An arginine on one helix of the addiction module toxin RelE, from the Parcubacteria group, lies where the framework, CDR2 and CDR3 of a designed nanobody meet. Nearby, CDR3 pairs with the target's first strand. None of these binders has been made or assayed, so structures and binding effects alike are predictions.

Target: MYIIKESKKFRKSTRKYLRSGRIERENIESIVRILAIGGKLESKHKDHELKGRLQGVRECHMESDLLLLYQMDEENRTLLLINIGSHSELFK

Starting nanobody: QVQLQESGGGLVQAGGSLRLSCTTSGLTSSNYSLSWFRQAPGEEREFVGAINRRTGRTDYADSVKGRFTISRDNAKNTFYLQMNSLKTEDTAVYYCAAMDLGGSLFDGSRVYWGQGTQVTVSS

Backbone model:
């Protein structure tokens, strides 16, 4: 069993993009349900681990040129949803 | 106490059909996604398809589109995976999983899964 947690930034960014219509809830759900079962994302999502000060954080591509930052905590069986945004928004 | 139990697995010849069942209990929300996934030995878990319990909306992996169909019987708290035109590469342990969608976002959502049922497709 995994528990899903959201950062404050994830919640704020997601509400913004949902309100504007840039994404639909189904776009996020389709990725989250795979991550929450420890499943493999399809290659189109370009899922990979970040390096440096963000070591341990993973990035994958969503639709509409948005990226999802997330982290898997295997010890606590937790999926942490960190943020959503364009590359420039996430990595200024 | 959330419980998911898969059943209906077995041995089937290539080209054949099989129907899996997933019986759910203890889910207090009416708004959840039920997913089917599978895992063959030495491989990662593969998404097969999902159905939203409340809306009935379905989604399928490209590898099974047109061959597999997910349906539900809300009165029995049961979901089905109808597998047609089976291929040897469909051989795997099949699991159902439930993700509570809540009313807002994903925060605090729990994901539960069952013990799995073996499907073996022989040539």
């Amino acid at each position: 069993m995994y528990i899903i947690k959201e950062s404050k930034k994830f919640r704020k960014s997601t509400r913004k993009y949902l309100r504007s219509g840039r994404i639909e809830r189904e776009n996020i759900e389709s990725i989250v349900r795979i991550l929450a079962i420890g499943g493999k994302l399809e290659s189109k999502h370009k899922d990979h681990e970040l390096k440096g000060r963000l070591q341990g954080v993973r990035e994958c591509h969503m639709e509409s040129d948005l990226l999802l930052l997330y982290q898997m905590d295997e010890e606590n069986r937790t999926l942490l949803l960190i943020n959503i945004g364009s590359h420039s928004e996430l990595f200024k | 106490q959330v419980q998911l139990q898969e059943s209906g697995g077995g041995l089937v010849q290539a080209g054949g059909s099989l129907r899996l069942s997933c019986t759910t209990s203890g889910l207090t929300s009416s708004n959840y996604s039920l997913s089917w996934f599978r895992q063959a030995p030495g491989e990662e878990r593969e998404f097969v398809g999902a159905i939203n319990r409340r809306t009935g909306r379905t989604d399928y992996a490209d590898s099974v589109k047109g061959r597999f169909t997910i349906s539900r019987d809300n009165a029995k708290n049961t979901f089905y995976l109808q597998m047609n035109s089976l291929k040897t590469e469909d051989t795997a342990v099949y699991y159902c999983a439930a993700m509570d969608l809540g009313g807002s976002l994903f925060d605090g959502s729990r994901v539960y899964w069952g013990q799995g049922t073996q499907v073996t497709v022989s040539s």

Numbering is sequential along each chain and follows no antibody scheme. All mutations are in the binder. Each variant is built on and compared with the reference, the best design so far, which begins as the starting nanobody.

Q: In CDR3, Gly108 and Ser109 make backbone hydrogen bonds with target Ile4, and Ser109 also rests against it. What do Gly108Tyr and Ser109Asp do?

A: Predicted affinity falls sharply, and the reference stands. No reliable pose emerges. The strand pairing may leave little room for a ring or a charge.

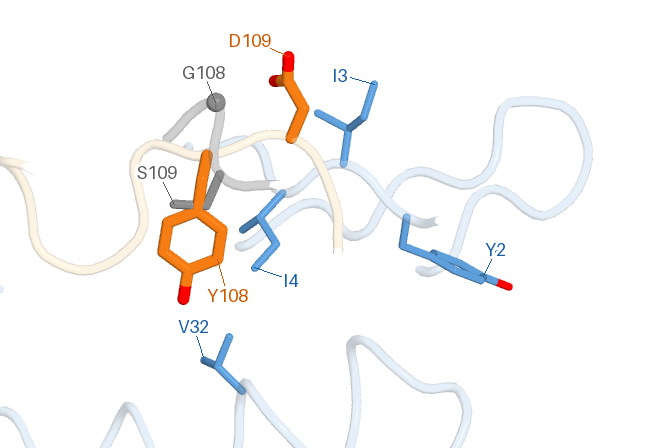
Gly108Tyr and Ser109Asp laid onto the earlier pose near target Tyr2, Ile3 and Ile4, with old side chains gray, new ones orange and target residues blue. These views use one predicted model apiece and draw its polar contacts as dashes; the text follows the consensus of the predictions, so the two can differ.

Q: In CDR2, Ala50 touches target Arg33 and Asp59 forms a salt bridge with it, while the backbone of CDR3's Ser104 bonds to target Arg25. How do Ala50Pro, Asp59Gly and Ser104Thr fare?

A: Predicted binding is greatly reduced, so they are dropped. The complex cannot be placed with confidence. Proline may distort the binder's strand, and glycine cannot pair with arginine, but these effects are not separated.

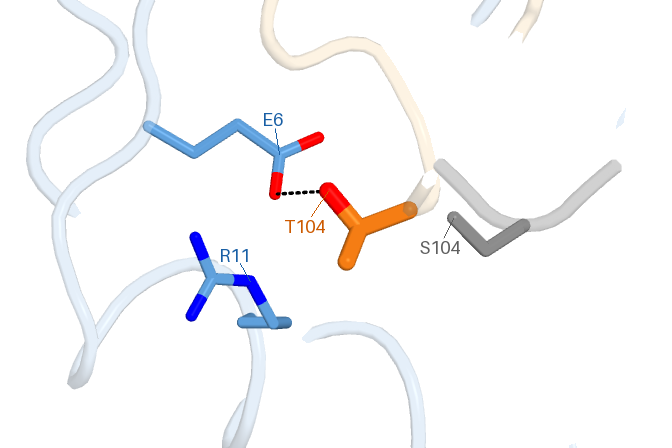
Ser104Thr with target Glu6 and Arg11.

Q: Asp59 pairs with target Arg33. In CDR3, Leu101 meets target Glu29, and Leu105 meets target Glu6 and Arg11. What follows from Asp59Gly, Leu101Glu and Leu105Asp?

A: Predicted affinity is lower, and the reference holds. The salt bridge to target Arg33 disappears, Glu101 sits near target Glu29, and Asp105 near target Glu6. Repulsion between acids probably compounds the loss.

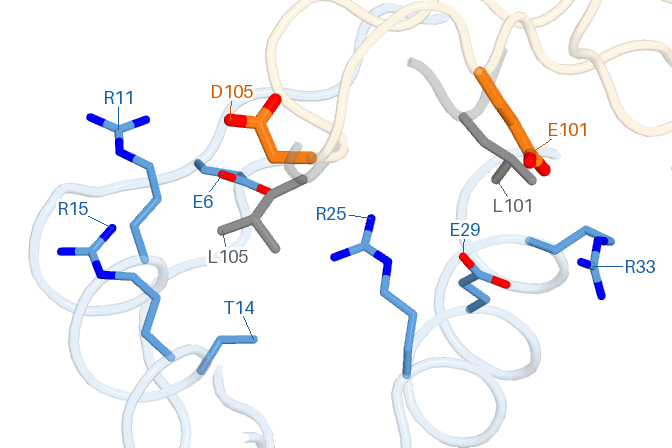
Leu105Asp and Leu101Glu with target Glu6, Arg11 and Glu29.

Q: Ala50 touches target Arg33, and Tyr112 in CDR3 touches target Met1. What about Ala50Pro with Tyr112Phe?

A: Predicted affinity falls steeply, and neither is kept. There is no dependable pose to inspect. Proline is the likelier cause, since both variants carrying it behave alike and Tyr112Phe removes only a hydroxyl.

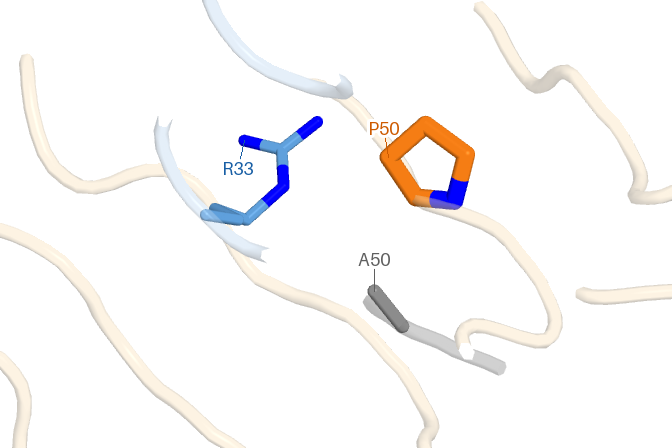
Ala50Pro with target Arg33.

Q: Ser109 pairs with target Ile4, and neighbouring Arg110 lies against target Met1 and Ile3. What do Ser109Tyr and Arg110Lys do?

A: Predicted binding is strongly reduced, leaving the reference in place. The pose is too uncertain to give contacts. Lysine preserves the charge, so suspicion falls more on tyrosine crowding the paired strands.

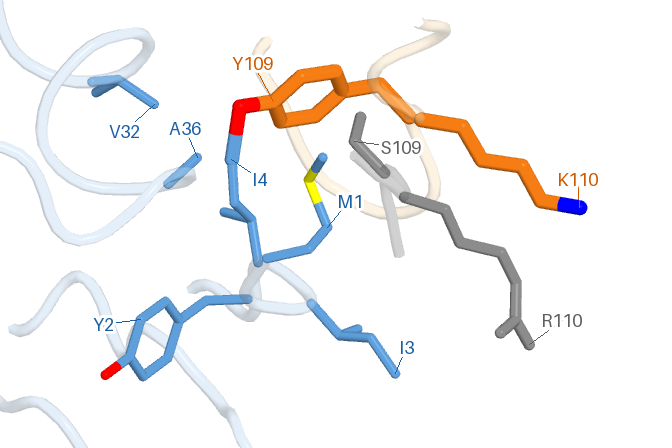
Ser109Tyr and Arg110Lys with target Met1, Ile3 and Ile4.

Q: In CDR3, Met99 touches target Ile4 and Arg33, Leu101 target Glu29, and Leu105 target Glu6 and Arg11. How do Met99Leu, Leu101Tyr and Leu105Phe fare?

A: Predicted affinity rises, and this variant becomes the reference. Leu99 still touches target Arg33, and Tyr101 hydrogen-bonds to target Glu29. Phe105 settles among target Phe10, Thr14, Leu18, Arg25 and Ile28. Both the hydroxyl's bond and the broader packing against the helices plausibly contribute.

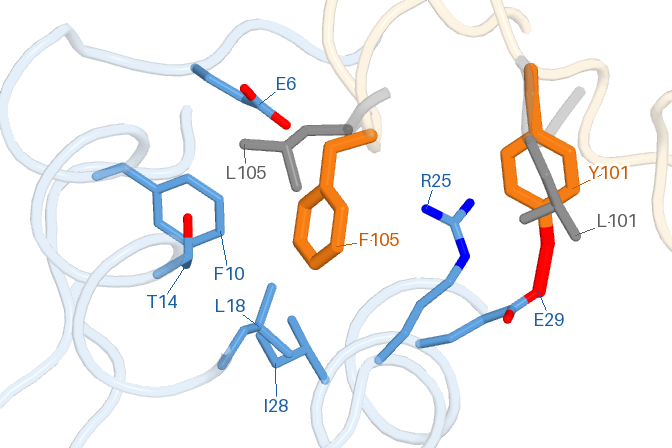
Leu105Phe and Leu101Tyr with target Phe10, Thr14, Leu18 and Glu29.

Q: Asn52 in CDR2 has no lasting contact, Tyr101 bonds to target Glu29, and Phe105 covers the helical patch. What follows from Asn52Arg, Tyr101Leu and Phe105Leu?

A: Predicted binding is reduced, and the reference stays. Arg52 gains a salt bridge with target Glu29, but Leu101 only grazes that residue, and Leu105 lies against target Glu6, Arg11 and Thr14. The new charge pair apparently cannot make up for the two rings.

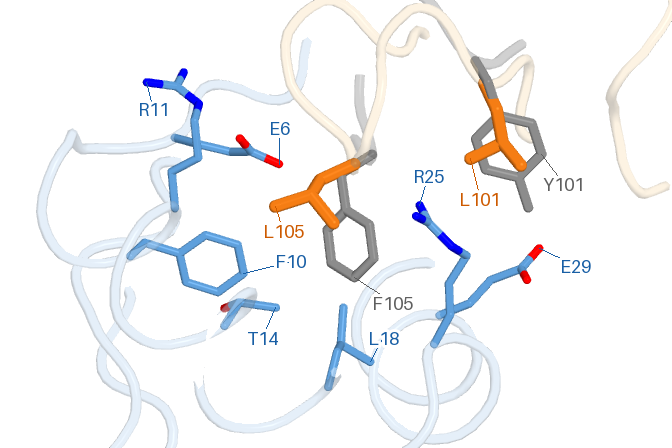
Phe105Leu and Tyr101Leu with target Glu6, Thr14 and Glu29.

Q: Phe105 covers the helical patch, and Arg110 lies along target Met1 and Ile3. What do Phe105Leu and Arg110Gly do?

A: Predicted affinity is much lower, so both are discarded. Leu105 touches target Glu6 and Thr14 and bonds through its backbone to target Arg25, while Gly110 hardly reaches target Tyr2 and Ile3. Thinner packing at both sites is the likely cause, and glycine may also loosen the strand.

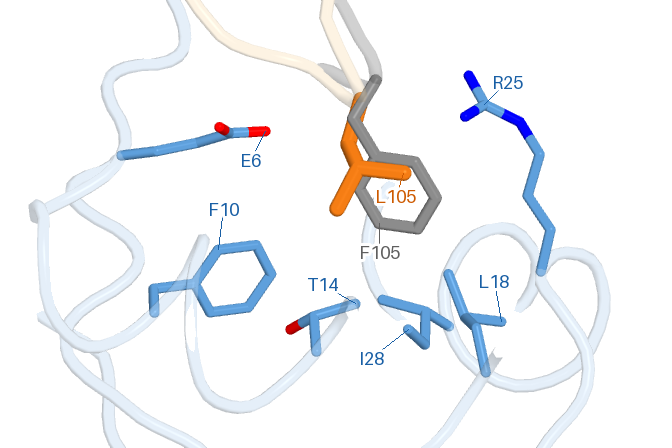
Phe105Leu with target Glu6, Phe10, Thr14 and Leu18.

Q: Arg57 in CDR2 forms a salt bridge with target Glu26. What does Arg57Asn do alone?

A: Predicted binding is essentially unchanged, and the reference keeps arginine. Asn57 makes no persistent contact, so the bridge seems to add little, as is common where water competes for the charges.

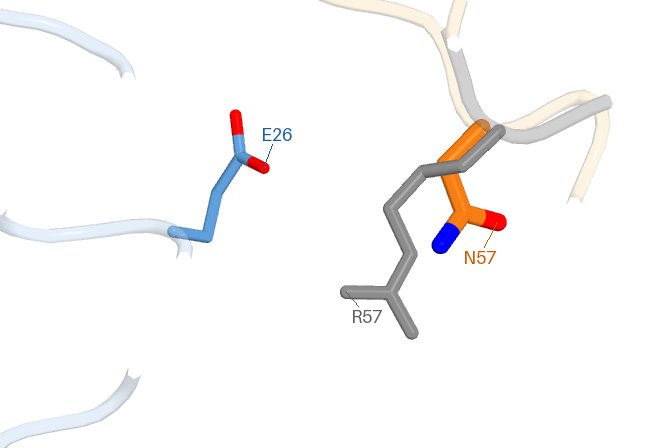
Arg57Asn with target Glu26.

Q: Val111 in CDR3 pairs its backbone with target Tyr2 and touches target Ala36. How does Val111Phe fare?

A: Predicted affinity falls sharply, and valine stays. The ring reaches target Met1, Arg33, Ala36 and Ile37, but the backbone pairing is lost, as are framework contacts from Glu44 to target Lys40 and from Arg45 to target Ile37. Its bulk probably pries the surfaces apart.

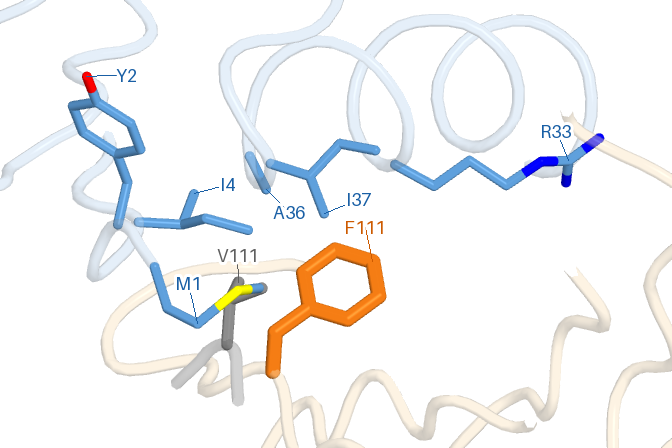
Val111Phe with target Met1, Tyr2, Ala36 and Ile37.

Q: At the same position beside target Tyr2 and Ala36, what about Val111Ile?

A: Predicted affinity is lower, though less drastically, and the reference holds. Ile111 keeps both contacts and also presses against target Tyr2. The contacts do not explain the loss, though even one extra carbon may strain the fit.

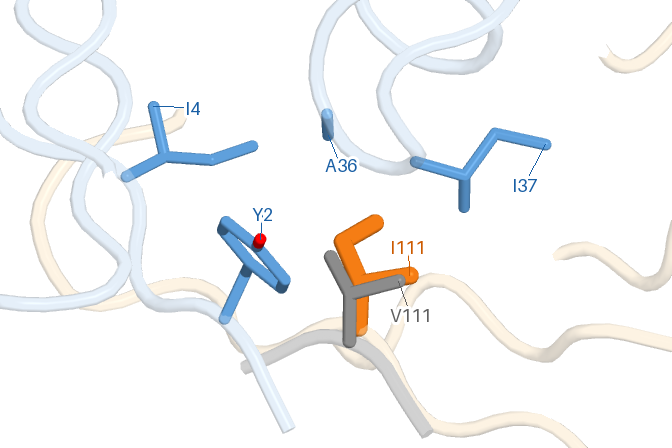
Val111Ile with target Tyr2, Ile4 and Ala36.

Q: Tyr101 bonds to target Glu29, and Phe105 spans the patch around target Thr14 and Leu18. What follows from Tyr101Leu and Phe105Met?

A: Predicted binding is reduced, so the rings remain. Leu101 touches target Glu29 without a hydrogen bond, and Met105 merely brushes target Glu6 and Arg25. Hydrophobicity alone seems insufficient at this pair of positions.

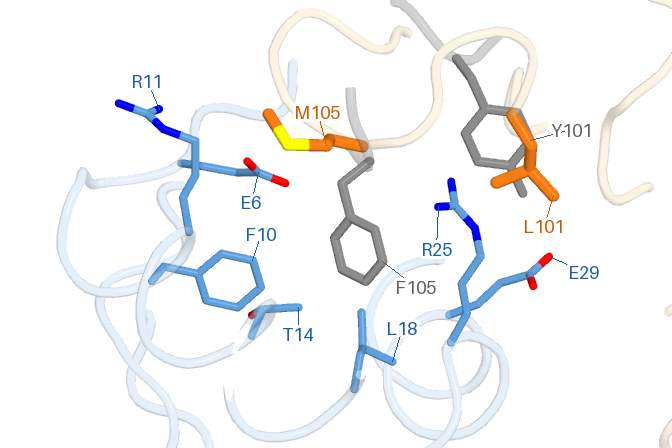
Phe105Met and Tyr101Leu with target Glu6, Arg25 and Glu29.

Q: The binder's Ser33, in CDR1, grazes target Glu29, and Ser104 now grazes target Glu6. What do Ser33Thr and Ser104Glu do?

A: Predicted binding is improved, giving a new reference. Thr33 hydrogen-bonds to target Glu29, while Glu104 forms a salt bridge with target Arg15 and a backbone bond to target Arg25. Either mutation could help, as each turns a glancing contact into a defined polar one.

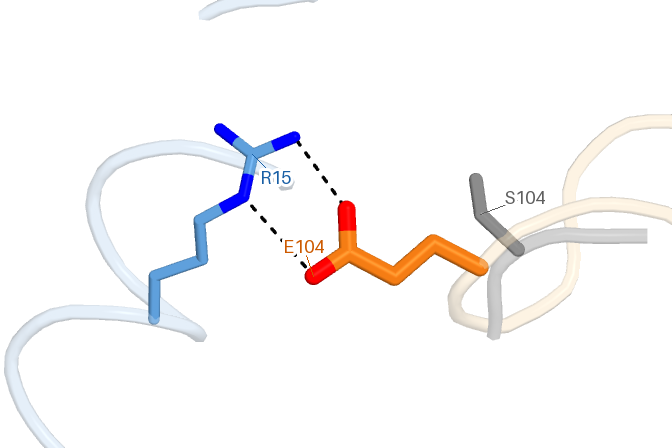
Ser104Glu with target Arg15.

Q: Asp100 in CDR3 has no stable contact, and Glu104 pairs with target Arg15. How do Asp100Thr and Glu104Ser fare?

A: Predicted affinity falls, and neither is adopted. Thr100 also stays clear of the target, Ser104 only skims target Glu6, and Phe105 loses its packing with target Arg11 and Arg15. This suggests that the glutamate matters, although position 100 could influence loop shape.

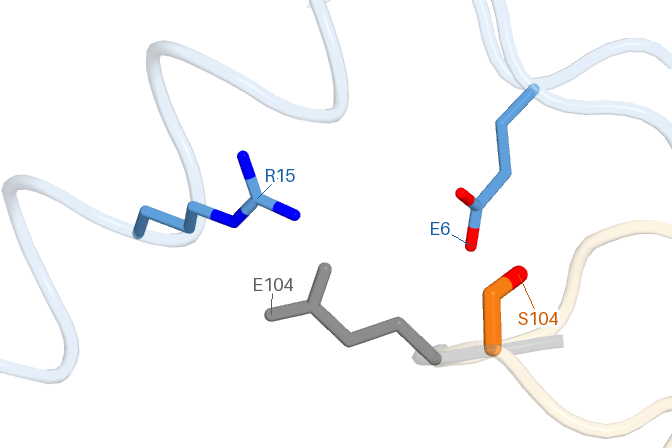
Glu104Ser with target Glu6 and Arg15.

Q: Thr33 bonds to target Glu29, and Asp107 in CDR3 hydrogen-bonds with target Glu6 despite their like charges. What about Thr33Ile with Asp107Ser?

A: Predicted affinity is lower, and the reference stands. Ile33 scarcely meets target Glu29 and Arg33. Ser107 keeps its own backbone bond to target Glu6 but lacks aspartate's bond to that residue's backbone. Lost hydrogen bonding may outweigh any relief from repulsion.

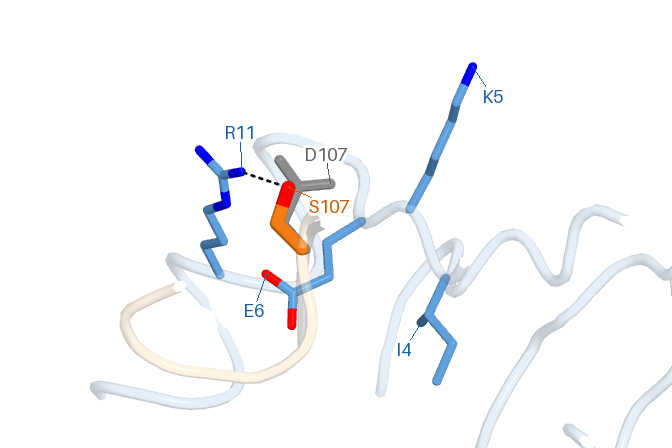
Asp107Ser with target Lys5, Glu6 and Arg11.

Q: Phe106 in CDR3 occupies a pocket of target Ile4, Phe10, Ile28, Glu29, Val32 and Leu81. What does Phe106Trp do?

A: Predicted affinity is higher, and this variant takes over as the reference. Trp106 keeps most of the packing, trades target Leu81 for Arg25, and hydrogen-bonds to target Glu29, which Thr33 releases. Asp107 regains a salt bridge with target Arg11. The gain belongs to this mutation, probably because indole offers both a broad nonpolar face and an NH for the acidic rim.

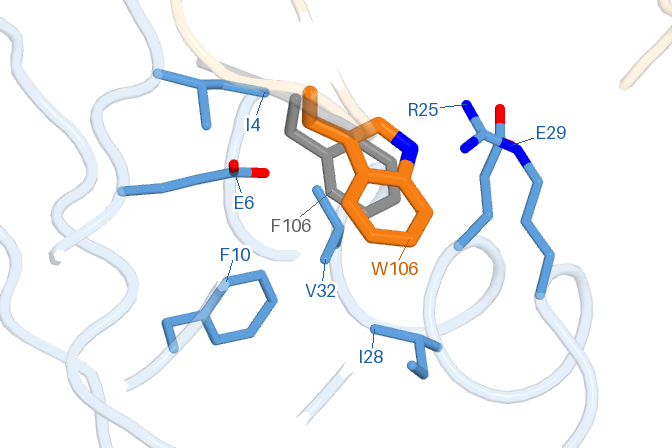
Phe106Trp with target Ile4, Phe10, Ile28, Glu29 and Val32.

Q: Ser109 pairs with and rests against target Ile4, and Tyr112 touches target Met1. What follows from Ser109Leu and Tyr112Pro?

A: Predicted binding is greatly reduced, and both are dropped. Leu109 keeps the backbone bond but loses the packing, and Pro112 almost loses target Met1. Phe105 also leaves target Leu18, and Trp106 leaves target Phe10, suggesting that bulk, proline or both shift the loop.

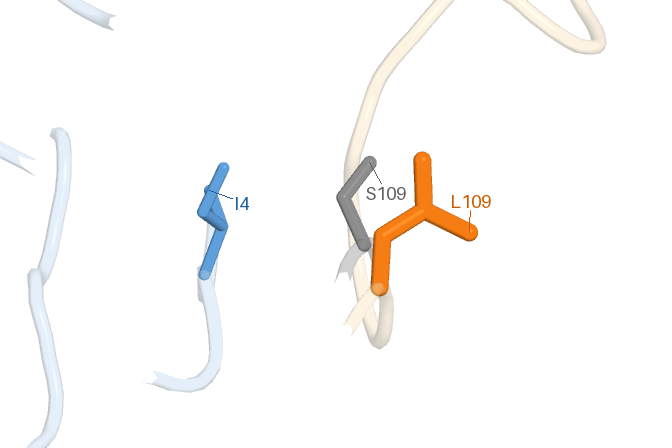
Ser109Leu with target Ile4.

The best design overall carries Ser33Thr, Met99Leu, Leu101Tyr, Ser104Glu, Leu105Phe and Phe106Trp. Its predicted affinity is far higher than the starting nanobody's, and its interface is modelled with confidence.

Final nanobody: QVQLQESGGGLVQAGGSLRLSCTTSGLTSSNYTLSWFRQAPGEEREFVGAINRRTGRTDYADSVKGRFTISRDNAKNTFYLQMNSLKTEDTAVYYCAALDYGGEFWDGSRVYWGQGTQVTVSS

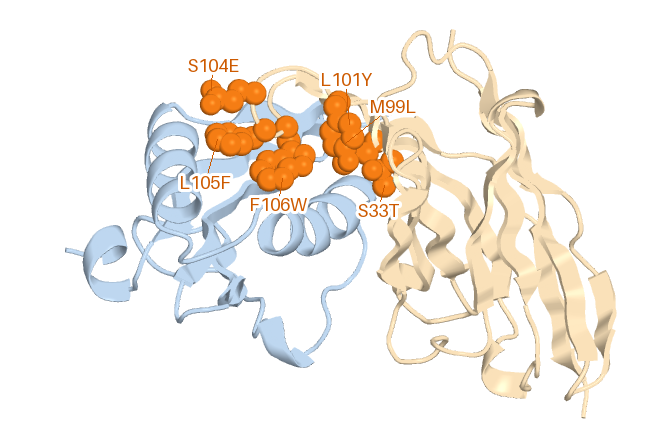
The whole final complex, with the target pale blue, the binder pale orange and side chains that differ from the start as orange spheres.

For this target, the predictions favor an aromatic CDR3, most clearly tryptophan at binder position 106 in the pocket edged by target Glu29. They also favor phenylalanine at 105 against the helix, tyrosine at 101 donating to target Glu29, and glutamate at 104 facing target Arg15, though these were only changed alongside other positions. The favored design keeps Asp107 by target Glu6 and Arg11, and Ala50 and Asp59 by target Arg33, whereas the Arg57 salt bridge appears dispensable.

Along the target's first strand, the predictions favor small residues at binder positions 108 and 109, a long side chain at 110 and valine at 111. They argue against extra bulk at 111 and, on the evidence of combined mutations, against larger residues at 108 and 109, glycine at 59 or 110, proline at 50 or 112, and acids at 101 and 105, where the target presents glutamates of its own.